# Modifying a helical minibinder against RcsF

The starting design is a 79-residue, three-helix minibinder that lays its second helix across the putative S-adenosylmethionine-dependent methyltransferase RcsF. All structures and binding effects described here are computed, not measured.

Target: MTHSVSPIGYIRSCFMEKFAIPRQPLLAPAARGTLELLPPFDQVEALEGLEQVSHVWLLFLFHQALEDKPRLKVRPPRLGGNRSLGVFATRATHRPNGIGQSVVRLEGFEAGRLWLSGIDLLDGTPVLDIKPYVPYADAVADARNGIADAPPPGIAVEWSEQARRQAHEHGQRLRQPVAELIEQCLAQDPRPAYQKPEPGRRYGVRLWDLDVHWHYPRPDLIRVLDVAGGD

Starting binder: DLYDEIDELIESHFPRFERRYRRYSRRYSREELLMRFKDQVSFEIDELLDDDMSEEEIDELIEEAEDEVLENYLRQLRR

Co-folded model of the target and the binder:
């Protein structure tokens, strides 16, 4: 049986590129965004009761990773050893039907819009459904996962004087927690798992309208070099 | 080493990407654009790499990633 589904809305987020998006939701609390609902779901009736809910599940489409043929194995990032696994043992983006799920914090809502934090979604992501997080049913305190048995270790983040000033200045301009977001995202170490260190290699990503640059003075340290923007 | 070869393969695709990008934007210098291209393409293909892949198969992954990276930049221009 085949059943067609349509988006109920689209994400607006600070993440303009997949590079440096946190690999799991809630790892970057400063990552704010909205879910913009489509008619007829843009009516407040669809959201009644959510004033009692702190967190929601988003079911969404990995719309940039859709594939015509099923893939049975993938290489998930940050699992150490750079090993390929069966797709259903992972949360990889390239998967049958391309369905993603994230739990995010609901900061508030109005007709047609939800305000979210702790998001890990690319700007423009199509959302298929919203469900309330139900702690007694959804949290499994004694669960084990030998593939992802602990949160990824963080990496230390330091700042040049220029980058610190720029992040503060742009944070005021955007009315967004720019320095916090940058630190939270980079603390997850965005380098691809297969990549070998290159002394002096400079990295960059776009967050909101900002170009953020960093390098690794040591393998266990990131230094933010500058935060440029406003084009 | 296969991963060193992947980095070289990605770089070999940059001239085509740069020509396509320059039709729409001058935001980044050639040096910065190369850096971003390498990082974003490597991020796109990392999930799909397999130790048994031929160079041709990796090349196809890189071509698909190039198209996606370009599409993202074009989307950013419309925002």
């Amino acid at each position: 049986m085949t059943h067609s589904v349509s988006p109920i809305g689209y994400i607006r987020s600070c993440f303009m590129e997949k590079f440096a998006i946190p690999r799991q939701p809630l790892l970057a609390p400063a990552a704010r965004g909205t879910l913009e609902l489509l008619p007829p779901f843009d009516q407040v009736e669809a959201l009644e009761g959510l004033e009692q809910v702190s967190h929601v599940w988003l079911l969404f489409l990995f719309h940039q990773a859709l594939e015509d043929k099923p893939r049975l194995k993938v290489r998930p990032p940050r699992l150490g050893g750079n090993r390929s696994l069966g797709v259903f043992a992972t949360r990889a983006t390239h998967r049958p039907n391309g369905i993603g799920q994230s739990v995010v914090r609901l900061e508030g809502f109005e007709a047609g819009r939800l305000w979210l934090s702790g998001i890990d979604l690319l700007d423009g992501t199509p959302v298929l459904d919203i469900k309330p997080y139900v702690p007694y049913a959804d949290a499994v305190a004694d669960a084990r996962n030998g593939i992802a048995d602990a949160p990824p270790p963080g990496i230390a983040v330091e700042w040049s004087e220029q980058a610190r000033r720029q992040a503060h200045e742009h944070g005021q301009r955007l009315r967004q927690p720019v320095a916090e977001l940058i630190e939270q995202c980079l603390a997850q170490d965005p380098r691809p798992a297969y990549q070998k260190p290159e002394p002096g290699r400079r990295y960059g990503v776009r967050l909101w309208d900002l170009d953020v640059h960093w390098h690794y003075p040591r393998p266990d340290l990131i230094r933010v070099l500058d935060v440029a923007g406003g084009d | 080493d296969l991963y060193d070869e992947i980095d070289e393969l990605i770089e070999s695709h940059f001239p085509r990407f740069e020509r396509r990008y320059r039709r729409y934007s001058r935001r980044y210098s050639r040096e910065e654009l190369l850096m971003r291209f390498k990082d974003q393409v490597s991020f796109e293909i990392d999930e799909l790499l397999d130790d048994d892949m031929s160079e041709e198969e990796i090349d196809e992954l890189i071509e698909e990633a190039e198209d996606e990276v370009l599409e993202n930049y074009l989307r950013q221009l419309r925002r």

On helix 2, binder R36 pairs with target E17 and D211, F43 rests against target K18 and F19, and E47 hydrogen-bonds to target T93 and H94. Helix 1 reaches target Y194, while helix 3 meets target M16 and Q64. Each round modifies the incumbent, the best design so far.

## Round 1: E44→D, E68→A

Binder E44 forms a salt bridge with target K18, and E68 lies against target Q64. Changing both is predicted to be harmless, and the incumbent stays. D44 keeps the bridge and A68 still reaches Q64, so the shorter side chains apparently suffice.

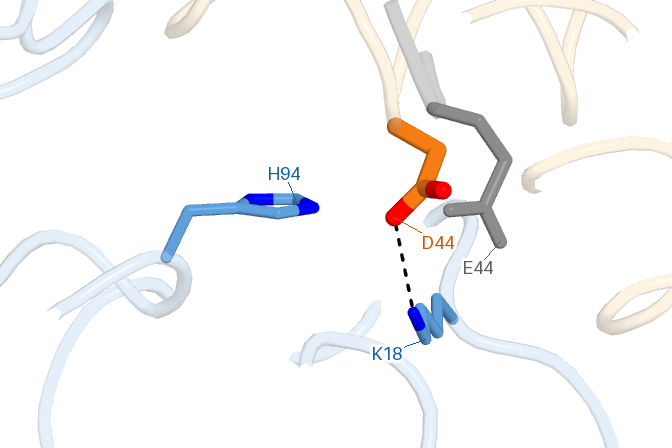
E44→D near target K18 and H94, with the old side chain gray, the new one orange and target residues blue. Throughout, dashed lines are the polar contacts of just the one model drawn; the text counts only contacts that most of the models share.

## Round 2: Y3→F, D7→Y, E44→M, L49→I

Binder Y3 contacts target Y194, D7 sits near the like-charged target E198, E44 pairs with target K18, and L49 grazes target R75. The variant performs much like the incumbent in silico and is set aside. F3 and the I49 backbone engage target R75, Y7 makes little contact, and M44 touches K18 without a salt bridge. Gains and losses may cancel.

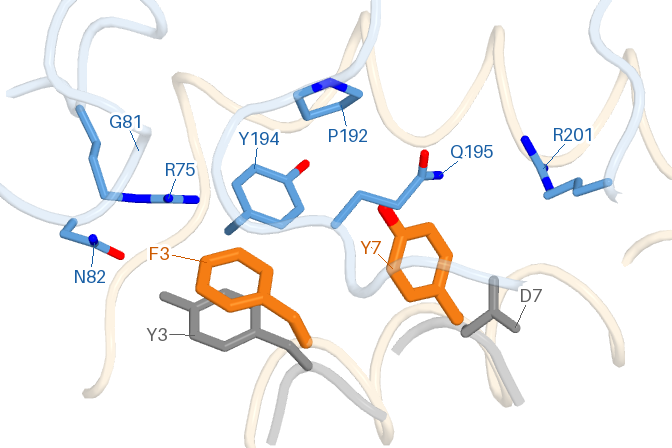
Y3→F and D7→Y near target R75, Y194, Q195 and R201.

## Round 3: D51→E

Binder D51, in a loop, has no lasting target contact. Predicted binding is unchanged, so the change is dropped. E51 likewise stays clear of the target.

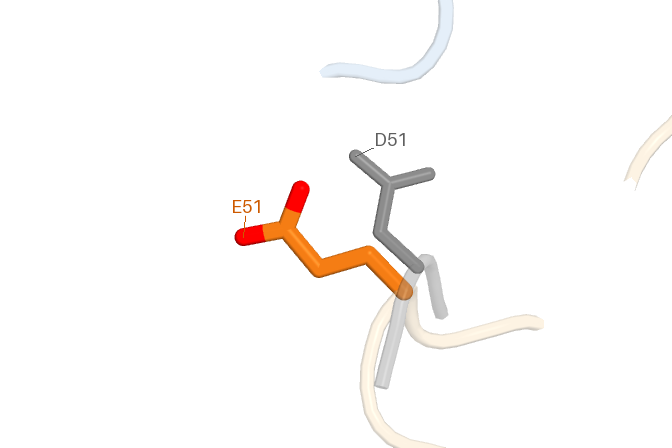
D51→E, with no target residue close enough to show.

## Round 4: R75→Y

The binder's own R75, on helix 3, only brushes target Q64. Tyrosine is predicted to improve binding, giving a new incumbent. Y75 lies against target D123 and hydrogen-bonds to it. The rigid ring probably positions its hydroxyl well, and it removes a positive charge near target R12.

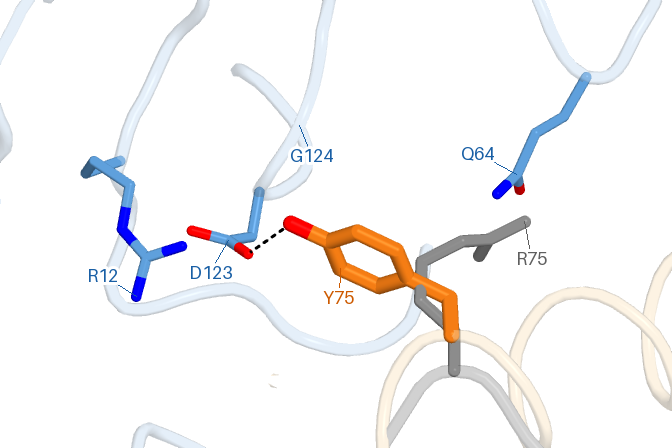
R75→Y among target R12, Q64, D123 and G124.

## Round 5: R36→P

Binder R36 bridges target E17 and D211. The proline variant is expected to be a far weaker binder and is rejected. P36 makes no steady contact, and binder R27 and Y28 also lose their polar links to D211. Proline removes the charge and probably distorts helix 2, since it lacks a backbone NH.

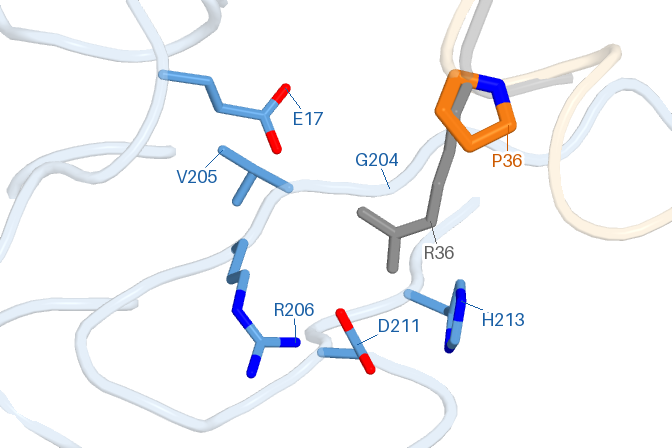
R36→P near target E17, R206 and D211.

## Round 6: L48→E, E68→Q, N72→K, Q76→Y

Binder L48 nestles against target R71 and H94. On helix 3, E68 and N72 meet target Q64, N72 and Q76 hydrogen-bond to the target M16 backbone, and Q76 also bonds to target R206. This set underperforms badly in silico and is discarded. The model finds no reliable binding arrangement, so new contacts cannot be assigned. Disrupting the amide hydrogen bonds is one plausible cause.

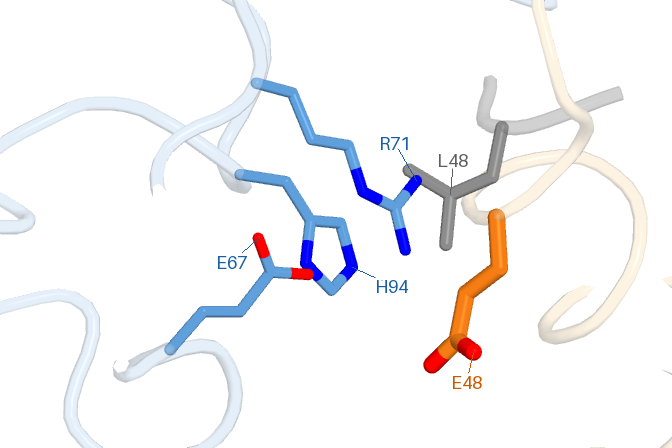
L48→E near target E67, R71 and H94.

## Round 7: Y75→K

Binder Y75 holds target D123 through its ring and hydroxyl. Lysine is predicted to be harmful, so tyrosine stays. K75 merely skims target H63 and forms no salt bridge with D123. As arginine also fails to engage D123, shape seems to matter more here than opposite charge.

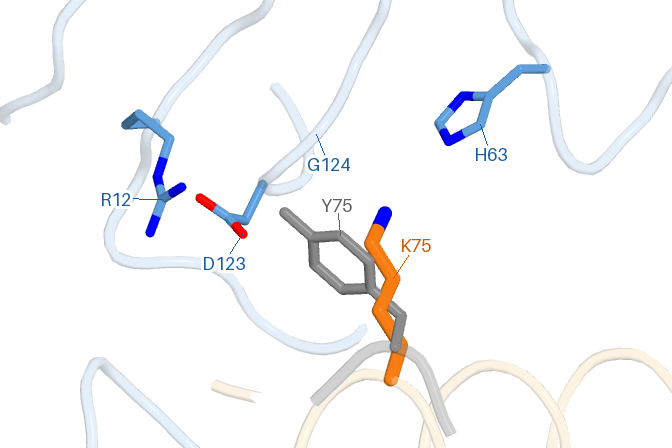
Y75→K among target R12, H63 and D123.

## Round 8: S42→I

Binder S42 sits against target Y194. Isoleucine makes no appreciable predicted difference and is not kept. It touches the same ring, but binder I6 loses its contact there, perhaps offsetting the added nonpolar surface.

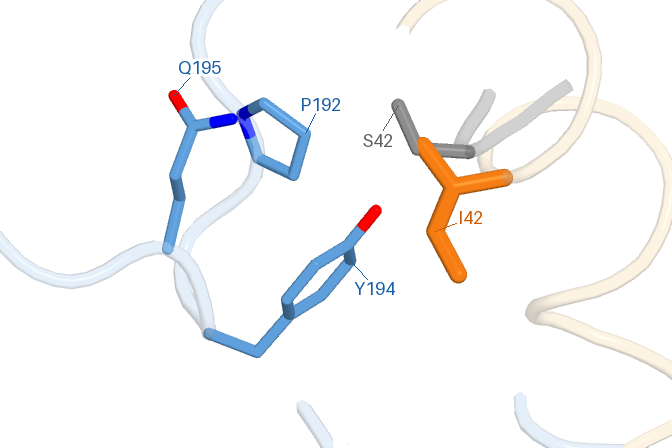
S42→I beside target P192, Y194 and Q195.

## Round 9: R27→E, R36→V, Q76→Y, R79→M

Binder R27 pairs with target D211, R36 with target E17 and D211, and R79 with target D123. Binder Q76 bonds to target M16 and R206. Replacing all four is predicted to impair binding severely, and the incumbent stands. No trustworthy pose emerges. Losing arginines that face acidic residues is a likely cause, though Q76→Y, shared with round 6, could also contribute.

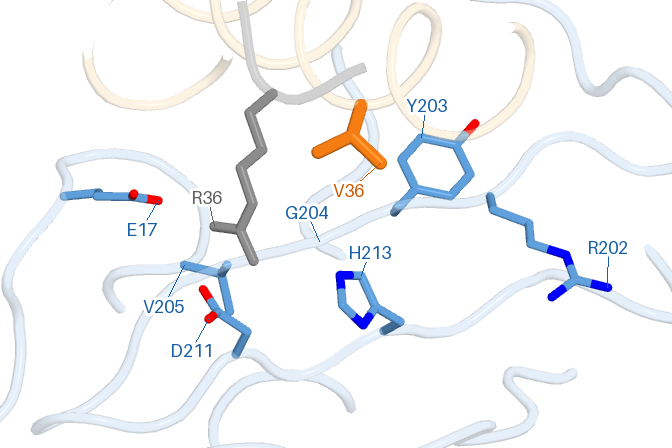
R36→V near target E17, D211 and H213.

## Round 10: Y3→F, S42→G

Binder Y3 and S42 both contact target Y194. The double change outperforms the incumbent in silico and replaces it. F3 touches target R75 as well as Y194, while G42 only grazes target P192 and Y194. Binder D39 gains a hydrogen bond to target Q195, and D46 reaches target A193. Trimming both side chains may let this target loop settle closer, but neither change is tested alone.

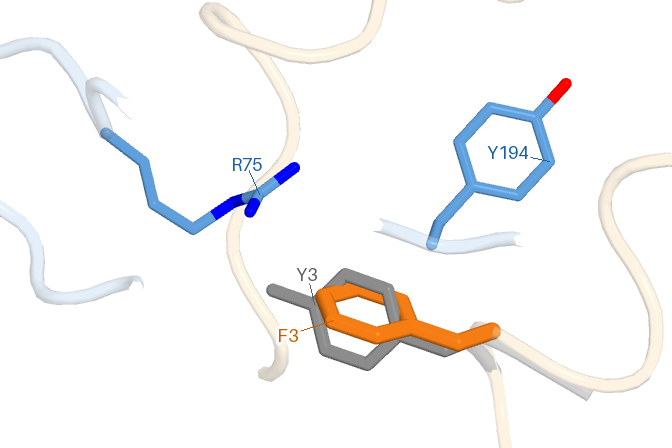
Y3→F beside target R75 and Y194.

## Round 11: E44→T, Q76→E

Binder E44 engages target K18 and H94, while Q76 hydrogen-bonds to target R206 and the M16 backbone. The result is expected to be a weaker binder and is not adopted. T44 scarcely reaches its former partners. E76 loses both hydrogen bonds and puts negative charge near target E17. Position 44 has tolerated other replacements, making Q76→E the likelier cause.

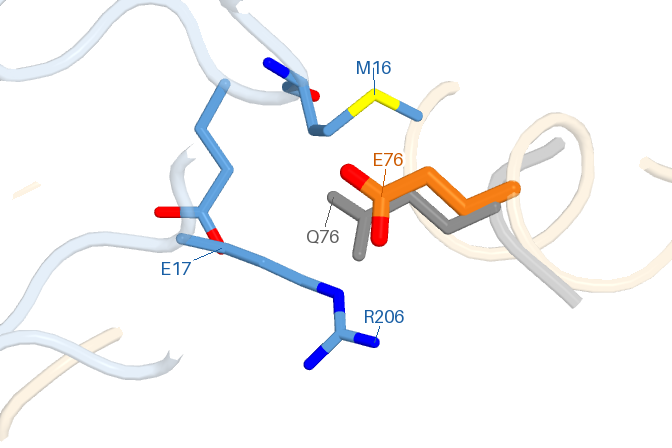
Q76→E near target M16, E17 and R206.

## Round 12: S54→T

Binder S54 lies in a loop, without steady target contact. Threonine is predicted to be harmless but brings no gain, so serine remains. T54 also finds no partner.

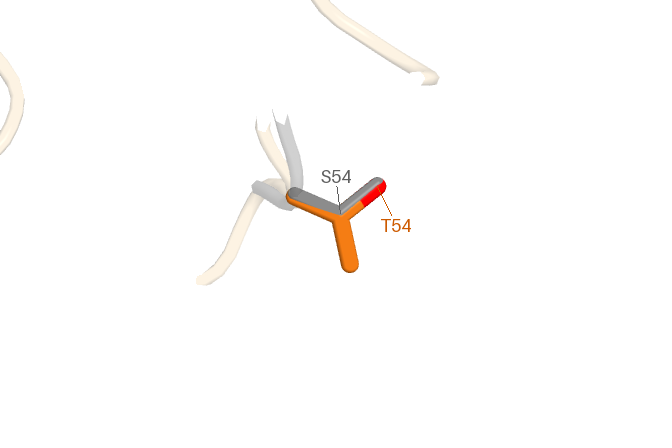
S54→T, with no target residue within drawing range.

## Round 13: K38→M, D39→N, E44→L, D51→E

Binder K38 sits near the like-charged target R201. D39 pairs with that arginine, bonds to target Q195 and contacts target F19 and Y203. E44 engages target K18 and H94, and D51 has no partner. Together the changes are predicted to be helpful, and all four enter the incumbent.

N39 keeps the aromatic contacts and trades its earlier polar links for a hydrogen bond to the target G204 backbone. M38 and L44 touch the target only lightly, and E51 remains free. Relief of repulsion at R201 and the new hydrogen bond may explain the gain, though neither is isolated.

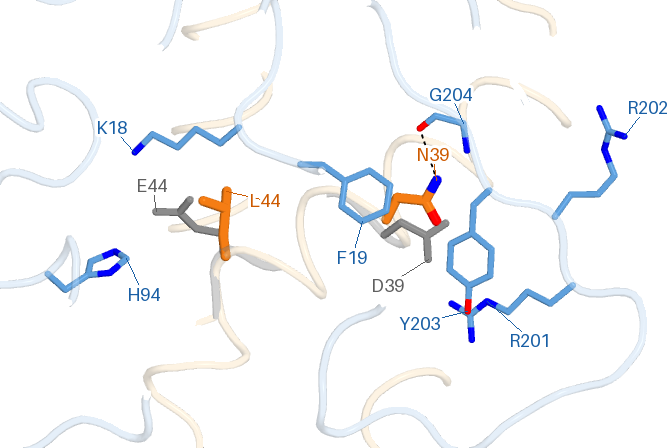
D39→N and E44→L near target K18, F19, H94, Y203 and G204.

## Round 14: Y73→F

Binder Y73 makes glancing contact with target E17. In silico, phenylalanine neither helps nor hurts, and it is not retained. F73 has no steady contact, suggesting that the hydroxyl contributes little.

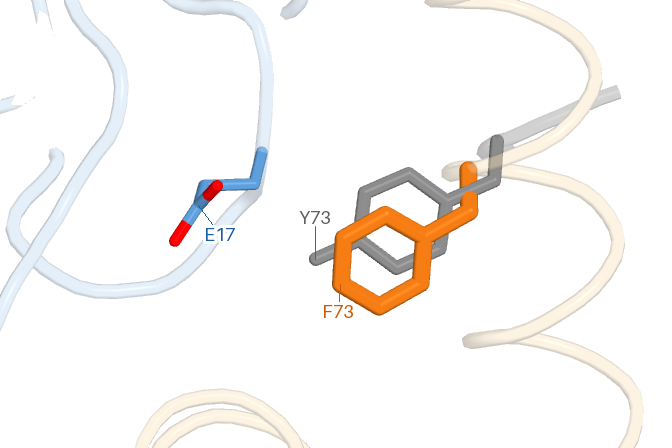
Y73→F near target E17.

## Round 15: E68→W

Binder E68 now forms a salt bridge with target K18 and rests on target Q64. Tryptophan is predicted to impair binding sharply and is rejected. W68 contacts target Q64 and L66 but loses the bridge, and binder Y28 and R36 fit less closely against target D211. Since alanine is tolerated in round 1, the bulky ring may be shifting the binder.

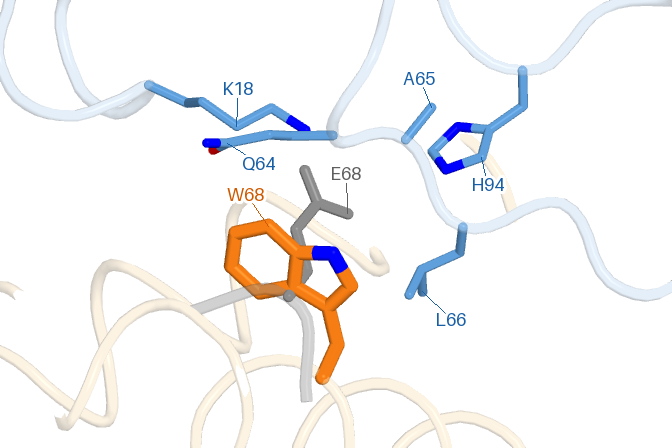
E68→W among target K18, Q64 and L66.

## The resulting design

The best design is the round 13 incumbent, carrying Y3→F, K38→M, D39→N, S42→G, E44→L, D51→E and R75→Y. It is expected to be a much stronger binder than the start, and its interface is modelled with confidence.

Final binder: DLFDEIDELIESHFPRFERRYRRYSRRYSREELLMRFMNQVGFLIDELLDEDMSEEEIDELIEEAEDEVLENYLYQLRR

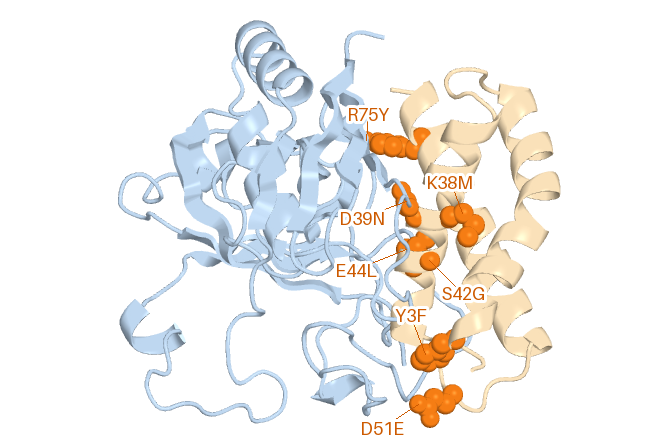
The final complex, with the target pale blue, the binder pale orange and side chains that differ from the start as orange spheres.

## What this target wants

The predictions favor an intact helix 2, with arginine at binder position 36 facing target E17 and D211. Binder F43 covers target K18 and F19, D46 pairs with target R75, E47 bonds to target T93 and H94, and L48 meets target R71. These four persist from start to finish, though only L48 is ever varied.

On helix 3, the models favor tyrosine at binder position 75 against target D123, and amides at 72 and 76 that can bond to the target M16 backbone. With credit shared among grouped changes, they also favor binder F3 and G42 near target Y194, neutral M38 near target R201, and N39 beside target G204. Binder position 44 accepts varied side chains, and conservative swaps at 51, 54 and 73 matter little.

The predictions argue against proline at binder position 36, lysine or arginine at 75, tryptophan at 68 and, less certainly, replacing Q76 or stripping the arginines that face the target's acidic residues.